Target, a Sel1 repeat family protein from Mannheimia: MYKQFLKSILLTTVATFSLSTVVNAKPIPKNVTYNQIYDGIEAKAYKFDDLVAAVKKEQPNVLGFWAYLFYEGKKFDEAHTHAQKAIVKNDALGKFIVGNLYLDGYKHNSSREGSKLITQACVDGKLGQKFSKVTWIVKMCDTALGKD

Starting design, a 70-residue minibinder: MKLTTKERGKQVTAEVKEQLKGATPEEKAEIRARKREELHYAFDPNNPDATEEVSEEDFPRLVFDFLFAL

A model of the two together, with the target as the first chain:
Amino acid sequence: MYKQFLKSILLTTVATFSLSTVVNAKPIPKNVTYNQIYDGIEAKAYKFDDLVAAVKKEQPNVLGFWAYLFYEGKKFDEAHTHAQKAIVKNDALGKFIVGNLYLDGYKHNSSREGSKLITQACVDGKLGQKFSKVTWIVKMCDTALGKD
Amino acid sequence: MKLTTKERGKQVTAEVKEQLKGATPEEKAEIRARKREELHYAFDPNNPDATEEVSEEDFPRLVFDFLFAL
Repeated sequence: MYKQFLKSILLTTVATFSLSTVVNAKPIPKNVTYNQIYDGIEAKAYKFDDLVAAVKKEQPNVLGFWAYLFYEGKKFDEAHTHAQKAIVKNDALGKFIVGNLYLDGYKHNSSREGSKLITQACVDGKLGQKFSKVTWIVKMCDTALGKD
Repeated sequence: MKLTTKERGKQVTAEVKEQLKGATPEEKAEIRARKREELHYAFDPNNPDATEEVSEEDFPRLVFDFLFAL
């Protein structure tokens, strides 16, 4: 009797934890900055599933962050696809990702167009300030701003 | 010794976690920069050490886990 009861409680607890984990995905705020996304993930306030949900909602800055993940993983076709979706929403990180792809000779595209996109991201979009957590982006944006 | 992309990612992540213990803010920045280079190597499609492909559905999770396991 007690052993069956304990087994039932344990199974219910495991199922509850599993369901709670799935249900406990937190919405990422609609006005979040790239640094806030980065910090929220580092602090474990946002989980991967929270990011996926925000991507599905096409939230500002999150689309560019999503493209950045593919770019860092060298999935350049996927990075390009998602960064273009971000660019439709005037996402500075999306412009930066496509700009870097073009500078490296990504399919059918010119280094001149790549440089224009980097300038738009870093100068007009202030990406080096908005995503200051990523040092190589800051360094590239400093170069585009003439701050070397 | 060859490792799958997942195994290599876990190995690098564990090494970085150990390196961050007791690190100053400046040292953490240097460790993160080095981690970025190891990420690029681990996920390089031409990497001769890779032994399995990661699906498009799983890949962003692996990058996320690698970047933020710190």

The site was a largely helical surface of the target, with a hydrophobic patch formed by Tyr38, Ile41, Phe48, Leu51, Phe65, Trp66, Tyr68, Leu69 and Phe70. Charged residues, including Glu42, Glu72, Lys74, Lys75 and Glu78, bordered it. The starting binder laid its third helix across the patch, while its second helix ran past target residues 72 to 74.

All structures and binding outcomes here were computed, not measured. Each step made substitutions in the incumbent, the best binder up to that point, and was judged against it.

## Step 1: Phe43Gln and Asp44Leu

With Phe43Gln and Asp44Leu, the binder was predicted to bind more weakly. Phe43, in the second helix, had rested against target Gly73, and Asp44, in the following loop, had formed a salt bridge with target Lys74. Leucine cannot supply that charge pairing, which may have mattered, but the variant could not be placed reliably enough to tell.

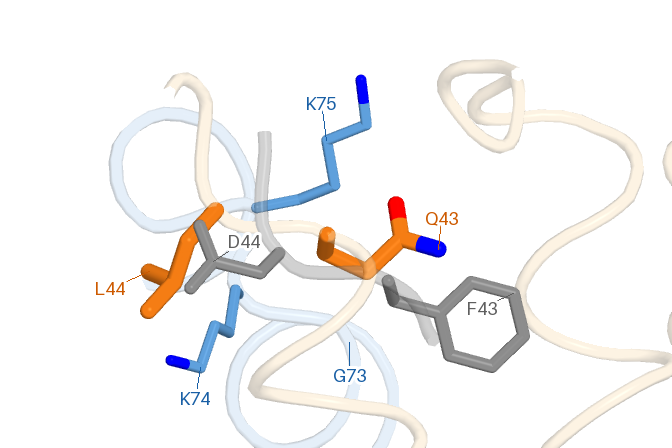
Phe43Gln and Asp44Leu overlaid on the earlier pose, with old side chains in gray, new ones in orange, and target Gly73, Lys74 and Lys75 in blue. Dashes in these pictures mark polar contacts in a single prediction; the text goes by what most predictions agree on, which may be fewer bonds.

## Step 2: His40Trp and Phe68Ile

His40Trp with Phe68Ile left predicted binding about the same, so the starting design stayed. Tryptophan lay against target Glu72 and Gly73 without the histidine's hydrogen bond to Glu72. Isoleucine kept the phenylalanine's contacts with target Tyr38, Ile41, Glu42 and Phe65. The binder shifted, losing salt bridges to target Glu42 and Glu72 but gaining a backbone hydrogen bond to target Lys44, so gains and losses may have cancelled.

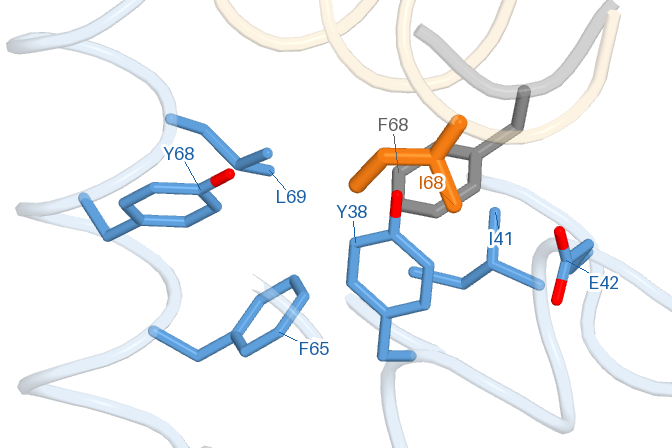
Phe68Ile among target Tyr38, Ile41, Glu42 and Phe65.

## Step 3: Pro60Ala and Leu70Gln

The variant carrying Pro60Ala and Leu70Gln was predicted to bind much more tightly and became the incumbent. Alanine touched target Phe48, Trp66 and Phe70, as proline had. At the binder's end, where leucine had made no lasting contact, Gln70 hydrogen-bonded to the backbone of target Glu42.

The pose moved, bringing binder Glu56 into a hydrogen bond with target His82 and binder Glu57 against target Phe48, while binder Arg32 lost its salt bridge to target Glu42. A more regular helix, the new terminal anchor or both could explain the gain.

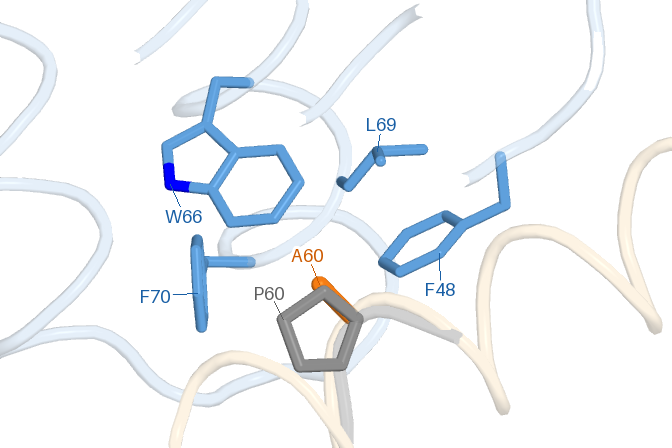
Pro60Ala beside target Phe48, Trp66, Leu69 and Phe70.

## Step 4: Glu56Tyr and Phe68Leu

Glu56Tyr and Phe68Leu gave a design predicted to bind much more weakly. Glu56 had contacted target Phe70, Glu78 and His82, while Phe68 had occupied the patch around target Ile41. Both ends of the third helix's binding face were thus altered at once, and no dependable pose emerged to show which suffered.

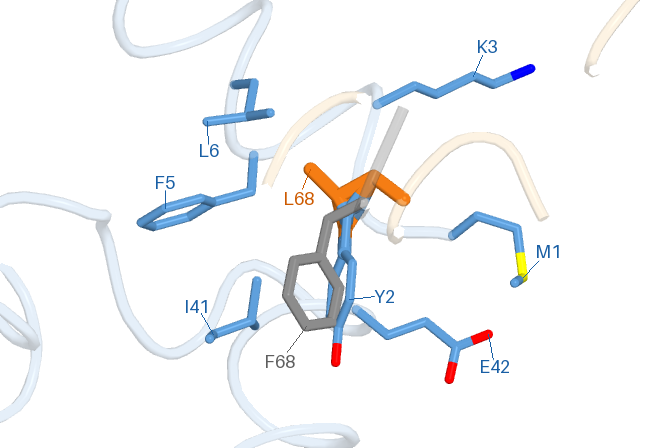
Phe68Leu with target Ile41, Glu42 and N-terminal residues including Tyr2 and Phe5.

## Step 5: Phe64Tyr and Leu67Phe

After Phe64Tyr and Leu67Phe, the binder was expected to bind more weakly. Tyr64 still met target Ile41, Phe48 and Leu51 and added a hydrogen bond to the Phe48 backbone, but lost target Leu69. Phe67 kept target Tyr68 and exchanged Glu72 for Tyr38. The new hydrogen bond may not have repaid the cost of fitting a hydroxyl and extra bulk into a hydrophobic interface.

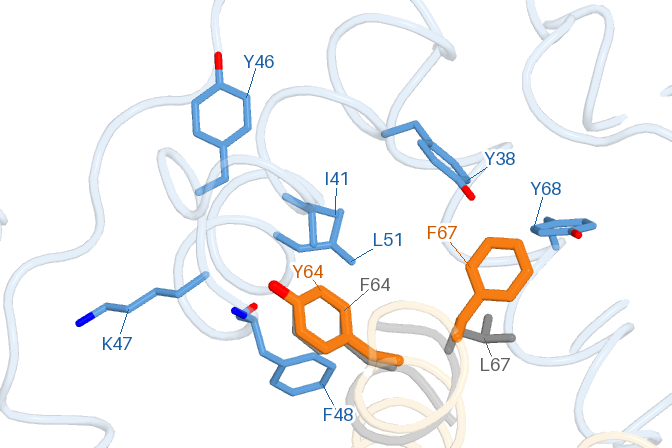
Phe64Tyr and Leu67Phe against target Tyr38, Ile41, Phe48, Leu51 and Tyr68.

## Step 6: Glu57Ile and Phe68Tyr

Combining Glu57Ile with Phe68Tyr weakened predicted binding. Isoleucine removed a negative charge near target Asp49 and stayed on target Phe48, but no longer reached Val52. Tyr68 retained target Tyr38, Ile41 and Phe65 while losing Glu42. Any relief of charge repulsion was apparently outweighed by reduced packing or by the added hydroxyl.

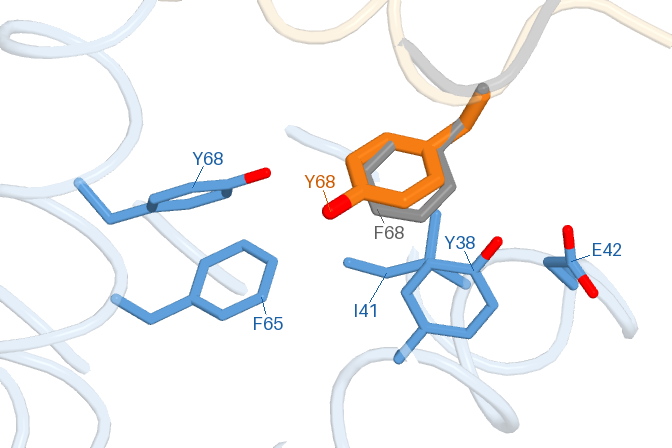
Phe68Tyr beside target Tyr38, Ile41, Glu42, Phe65 and Tyr68.

## Step 7: Arg61Ile and Val63His

The Arg61Ile and Val63His variant was predicted to bind far more weakly. Arg61 had lain on target Phe48 and paired with Asp49, and Val63 had sat against target Leu69. A larger, polar histidine may fit poorly there, and isoleucine lacks arginine's reach and charge. The variant's placement was too uncertain to check either idea.

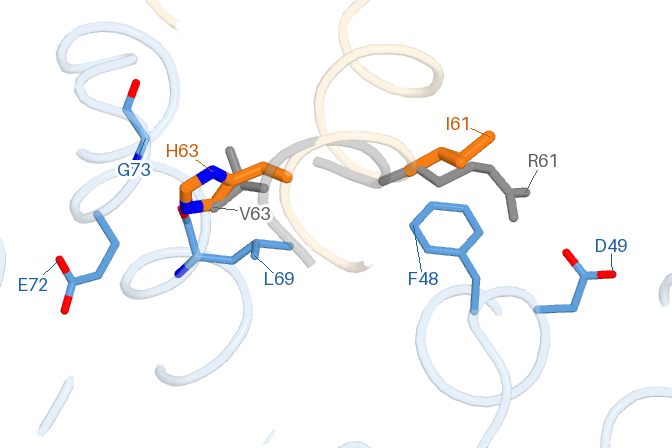
Val63His and Arg61Ile with target Phe48, Asp49, Leu69, Glu72 and Gly73.

## Step 8: Glu56Ser and Phe68Tyr

Pairing Glu56Ser with Phe68Tyr produced a binder predicted to bind much more weakly. Serine kept target Phe70 and hydrogen-bonded to target Glu78 in place of His82. Tyr68 now touched target Ile41 and Glu42 but missed the rings of Tyr38 and Phe65. The drop exceeded that in step 6, suggesting that the substitution accompanying the tyrosine also mattered.

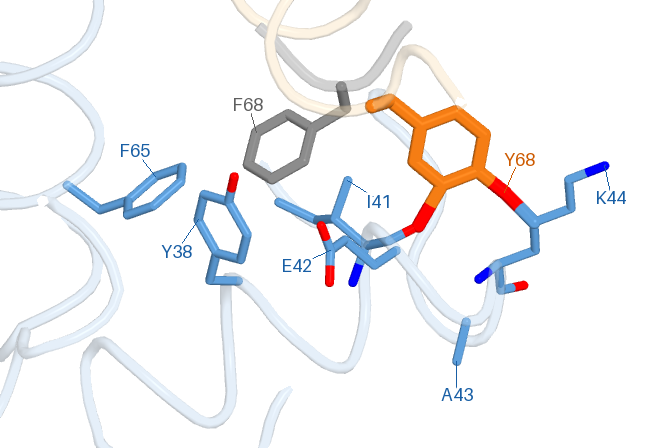
Phe68Tyr near target Tyr38, Ile41, Glu42, Lys44 and Phe65.

## Step 9: Glu56His and Ala60Tyr

With Glu56His and Ala60Tyr, computed binding was far weaker. Ala60 had nestled among target Phe48, Trp66 and Phe70, where a tyrosine ring would plausibly be too large. Crowding remained an inference, because the variant had no trustworthy pose and the glutamate bonded to target His82 was replaced too.

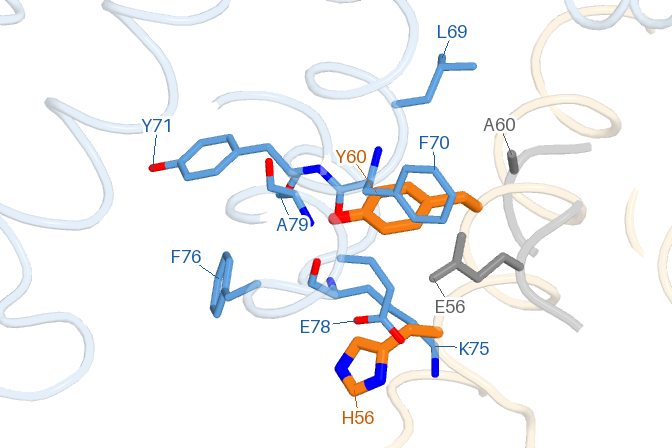
Ala60Tyr and Glu56His overlaid on the earlier pose, near target Leu69, Phe70, Lys75 and Glu78.

## Step 10: Glu56Ile and Phe59Glu

The design with Glu56Ile and Phe59Glu was predicted to bind more weakly. Phe59 had covered target Phe70, Gly73 and Lys75. Glutamate kept only Lys75, forming a salt bridge, and came close to the like charge of target Glu78. Ile56 lost the hydrogen bond to target His82, and binder Gln70 lost its bond to target Glu42. The new charge pair seemed a poor trade for these losses.

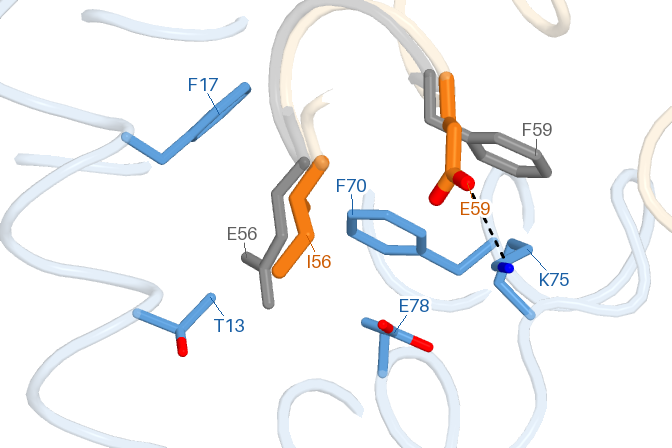
Glu56Ile and Phe59Glu near target Phe70, Lys75 and Glu78, with the old binder overlaid on the new pose.

## Step 11: Phe43Tyr and Glu56His

Phe43Tyr together with Glu56His led to weaker predicted binding. Position 43 merely grazed the target, at Gly73 before and Lys75 afterward. His56 stayed on target Phe70 and hydrogen-bonded to Glu78 instead of His82, while binder Glu37 gained a salt bridge to target Lys74. These contacts did not explain the decline. Its smaller size than in step 9, which shared Glu56His, was consistent with Tyr60 having done harm there.

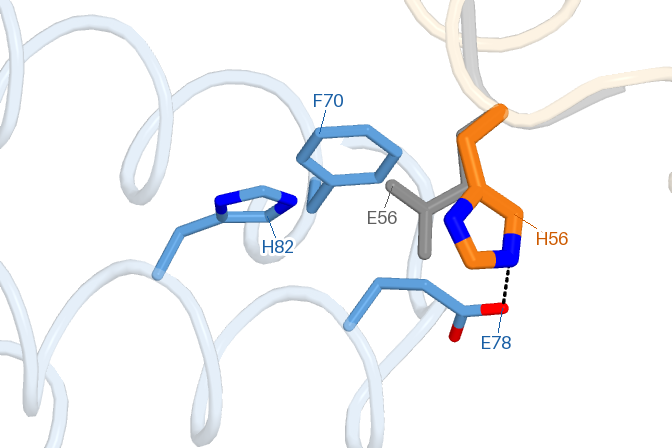
Glu56His beside target Phe70, Glu78 and His82.

## Step 12: Glu56Ala and Phe68Asp

Given Glu56Ala and Phe68Asp, the binder was predicted to bind much more weakly. Asp68 abandoned the patch around target Tyr38, Ile41 and Phe65 for a salt bridge and backbone hydrogen bond with target Lys44. Ala56 touched target Phe70, Lys75 and Glu78 without bonding to His82, and binder Phe59 came off target Phe70. Uncovering hydrophobic surface probably cost more than the polar contacts returned.

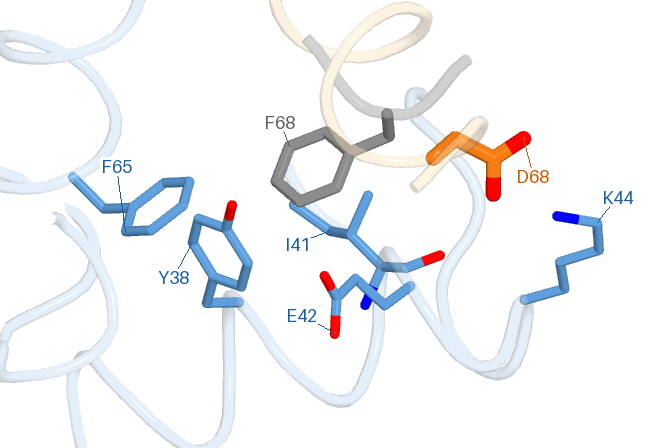
Phe68Asp with target Tyr38, Ile41, Glu42, Lys44 and Phe65.

## Step 13: Phe59Trp and Phe68Asn

Modelled binding was far weaker with Phe59Trp and Phe68Asn. The ring that had lain over target Phe70 and Gly73 grew larger, and the one beside target Ile41 and Phe65 became a small polar amide. Either could have disrupted packing, but the bound arrangement was left unresolved.

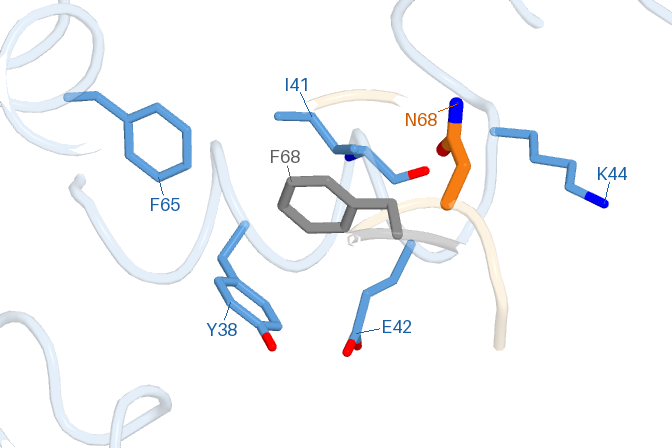
Phe68Asn with target Tyr38, Ile41, Glu42, Lys44 and Phe65.

## Step 14: Phe64Trp and Phe68Ala

The Phe64Trp and Phe68Ala design was expected to bind more weakly. Trp64 kept target Ile41, Phe48 and Leu51 and extended to Tyr46 and Lys47, but left Leu69. Ala68 retained only target Ile41 and added a backbone hydrogen bond to Lys44, while binder Gln70 lost its hydrogen bond. A larger ring at 64 apparently could not make up for the ring removed one helical turn away.

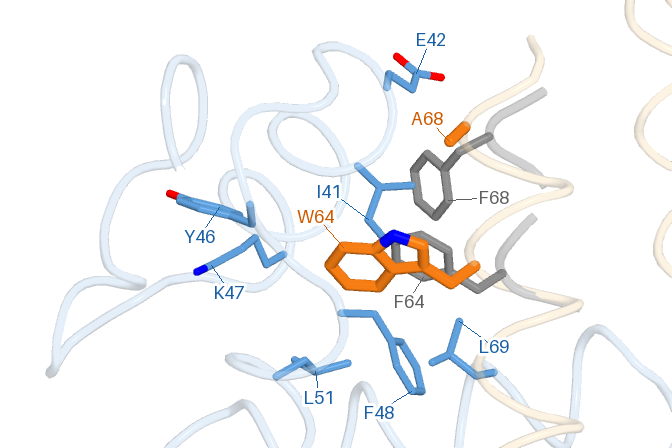
Phe64Trp and Phe68Ala among target Ile41, Tyr46, Lys47, Phe48, Leu51 and Leu69.

## Step 15: Thr13Val and Arg61Lys

With Thr13Val and Arg61Lys, the binder was predicted to bind much more tightly, and both substitutions joined those of step 3 in the incumbent. Position 13, in the first helix, had no persistent target contact in either form. Lys61 stayed against target Phe48 but lacked arginine's salt bridge to target Asp49. The contacts did not account for the gain. Valine may have helped the binder's own fold, though its effect was not isolated.

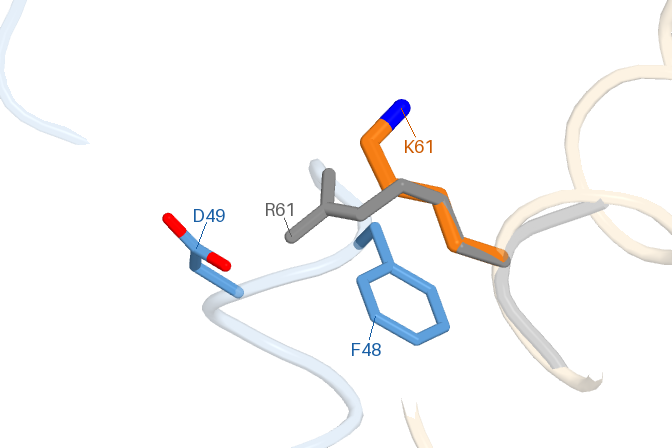
Arg61Lys beside target Phe48 and Asp49.

## Step 16: Glu53Asn and Phe64Val

Glu53Asn and Phe64Val yielded a variant predicted to bind more weakly than the new incumbent. Loop position 53 made no sustained target contact before or after. Val64 touched target Phe48 and Leu69 but fell short of Ile41 and Leu51, and binder Phe68 lost target Phe65. Valine was probably too small to fill the space the ring had occupied.

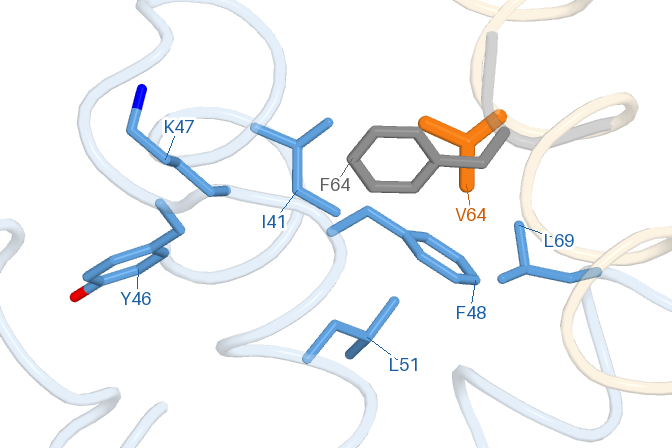
Phe64Val among target Ile41, Phe48, Leu51 and Leu69.

## Step 17: Arg36Asn and Lys61Ile

Arg36Asn with Lys61Ile made predicted binding much weaker. The short, neutral asparagine gave up the second helix's salt bridge to target Glu72. Ile61 still met target Phe48, although binder Glu57 slipped off target Val52. The lost bridge was a plausible cause, but Ile61 had also featured in the large drop of step 7, so either substitution could have been responsible.

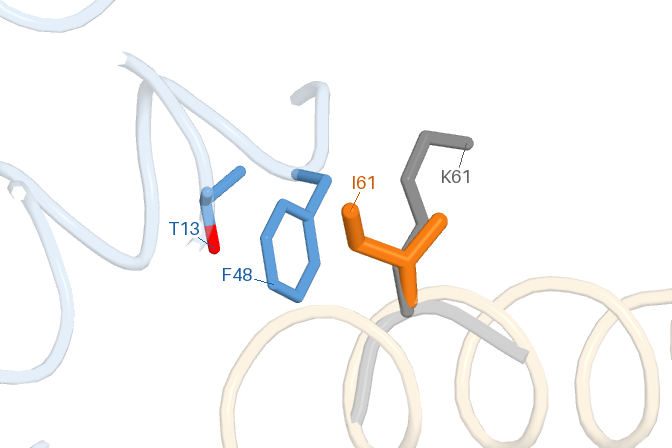
Lys61Ile with target Thr13 and Phe48, the old binder overlaid on the new pose.

## Step 18: Phe43Leu and Glu56Pro

The Phe43Leu and Glu56Pro variant was predicted to bind more tightly and took over as incumbent. Neither residue at 43 held a stable target contact. Pro56 kept the packing against target Phe70 and Glu78, shedding both the repulsion with Glu78 and the hydrogen bond to His82. Binder Glu53 gained a salt bridge to target Lys75, and binder Phe64 reached target Leu69.

Other uncharged residues at 56 had appeared only in losing pairs, so charge removal was not clearly the explanation. Proline may also have steadied the beginning of the third helix, where its ring is readily accommodated, and Leu43 may have contributed.

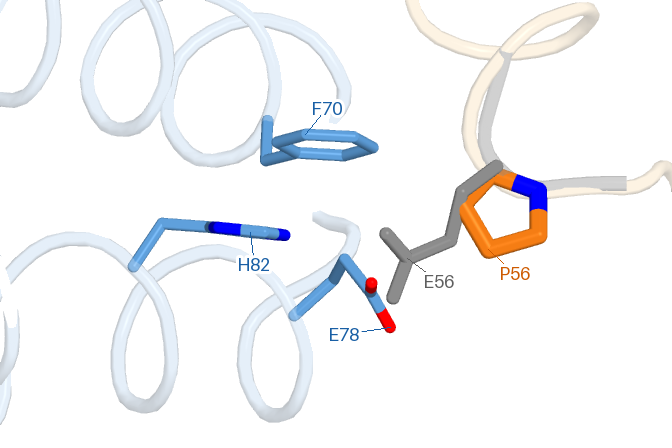
Glu56Pro beside target Phe70, Glu78 and His82.

## Step 19: Glu57Asp and Phe59Tyr

After Glu57Asp and Phe59Tyr, the design was predicted to bind more weakly. Glu57 had lain against target Phe48 and Val52, whereas the shorter aspartate only brushed Phe48 and Trp66. Tyr59 hydrogen-bonded to the backbone of target Gly73 but left Phe70, and binder His40 lost its hold on target Glu72 and Gly73. Even these conservative changes seemed to loosen the fit.

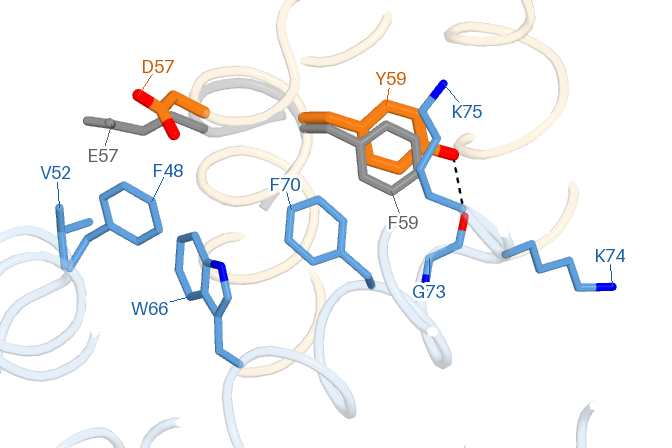
Phe59Tyr and Glu57Asp with target Phe48, Val52, Trp66, Phe70 and Gly73.

## The resulting design

The best design overall was that of step 18, predicted to bind much more tightly than the start. It carried Thr13Val, Phe43Leu, Glu56Pro, Pro60Ala, Arg61Lys and Leu70Gln.

Its sequence: MKLTTKERGKQVVAEVKEQLKGATPEEKAEIRARKREELHYALDPNNPDATEEVSPEDFAKLVFDFLFAQ

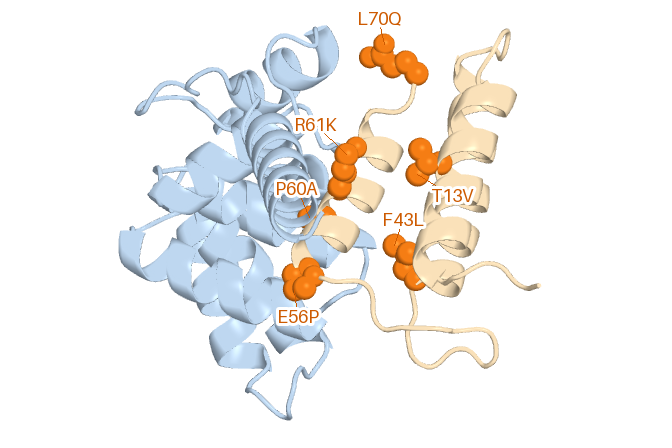
The whole final complex, with the target in pale blue, the binder in pale orange and side chains that differ from the start as orange spheres.

## What the target wants

The predictions favored a closely fitted hydrophobic face on the binder's third helix. Phenylalanines carried it, at 59 against target Phe70, Gly73 and Lys75, at 64 against target Ile41, Phe48, Leu51 and Leu69, and at 68 against target Tyr38, Ile41, Glu42 and Phe65. Between them, a small alanine at 60 suited the target's aromatic cluster, while binder Val63 and Leu67 covered target Leu69 and Tyr68.

Around that face, the favored binder had proline at 56, long side chains at 57 and 61 (glutamate and lysine) lying along target Phe48, and glutamine at 70. Binder Arg36 and His40 held target Glu72, and binder Glu53 paired with target Lys75.

The predictions disfavored designs with small or polar residues at 68, bulk at 60, histidine at 63, isoleucine at 61, or tyrosine in place of the interface phenylalanines. At 68, isoleucine was tolerated in one pair, whereas leucine fared badly in another. Because all substitutions came in pairs, these single-position preferences remain inferences. The recurring thing to avoid was giving up hydrophobic packing in exchange for a new hydrogen bond or salt bridge.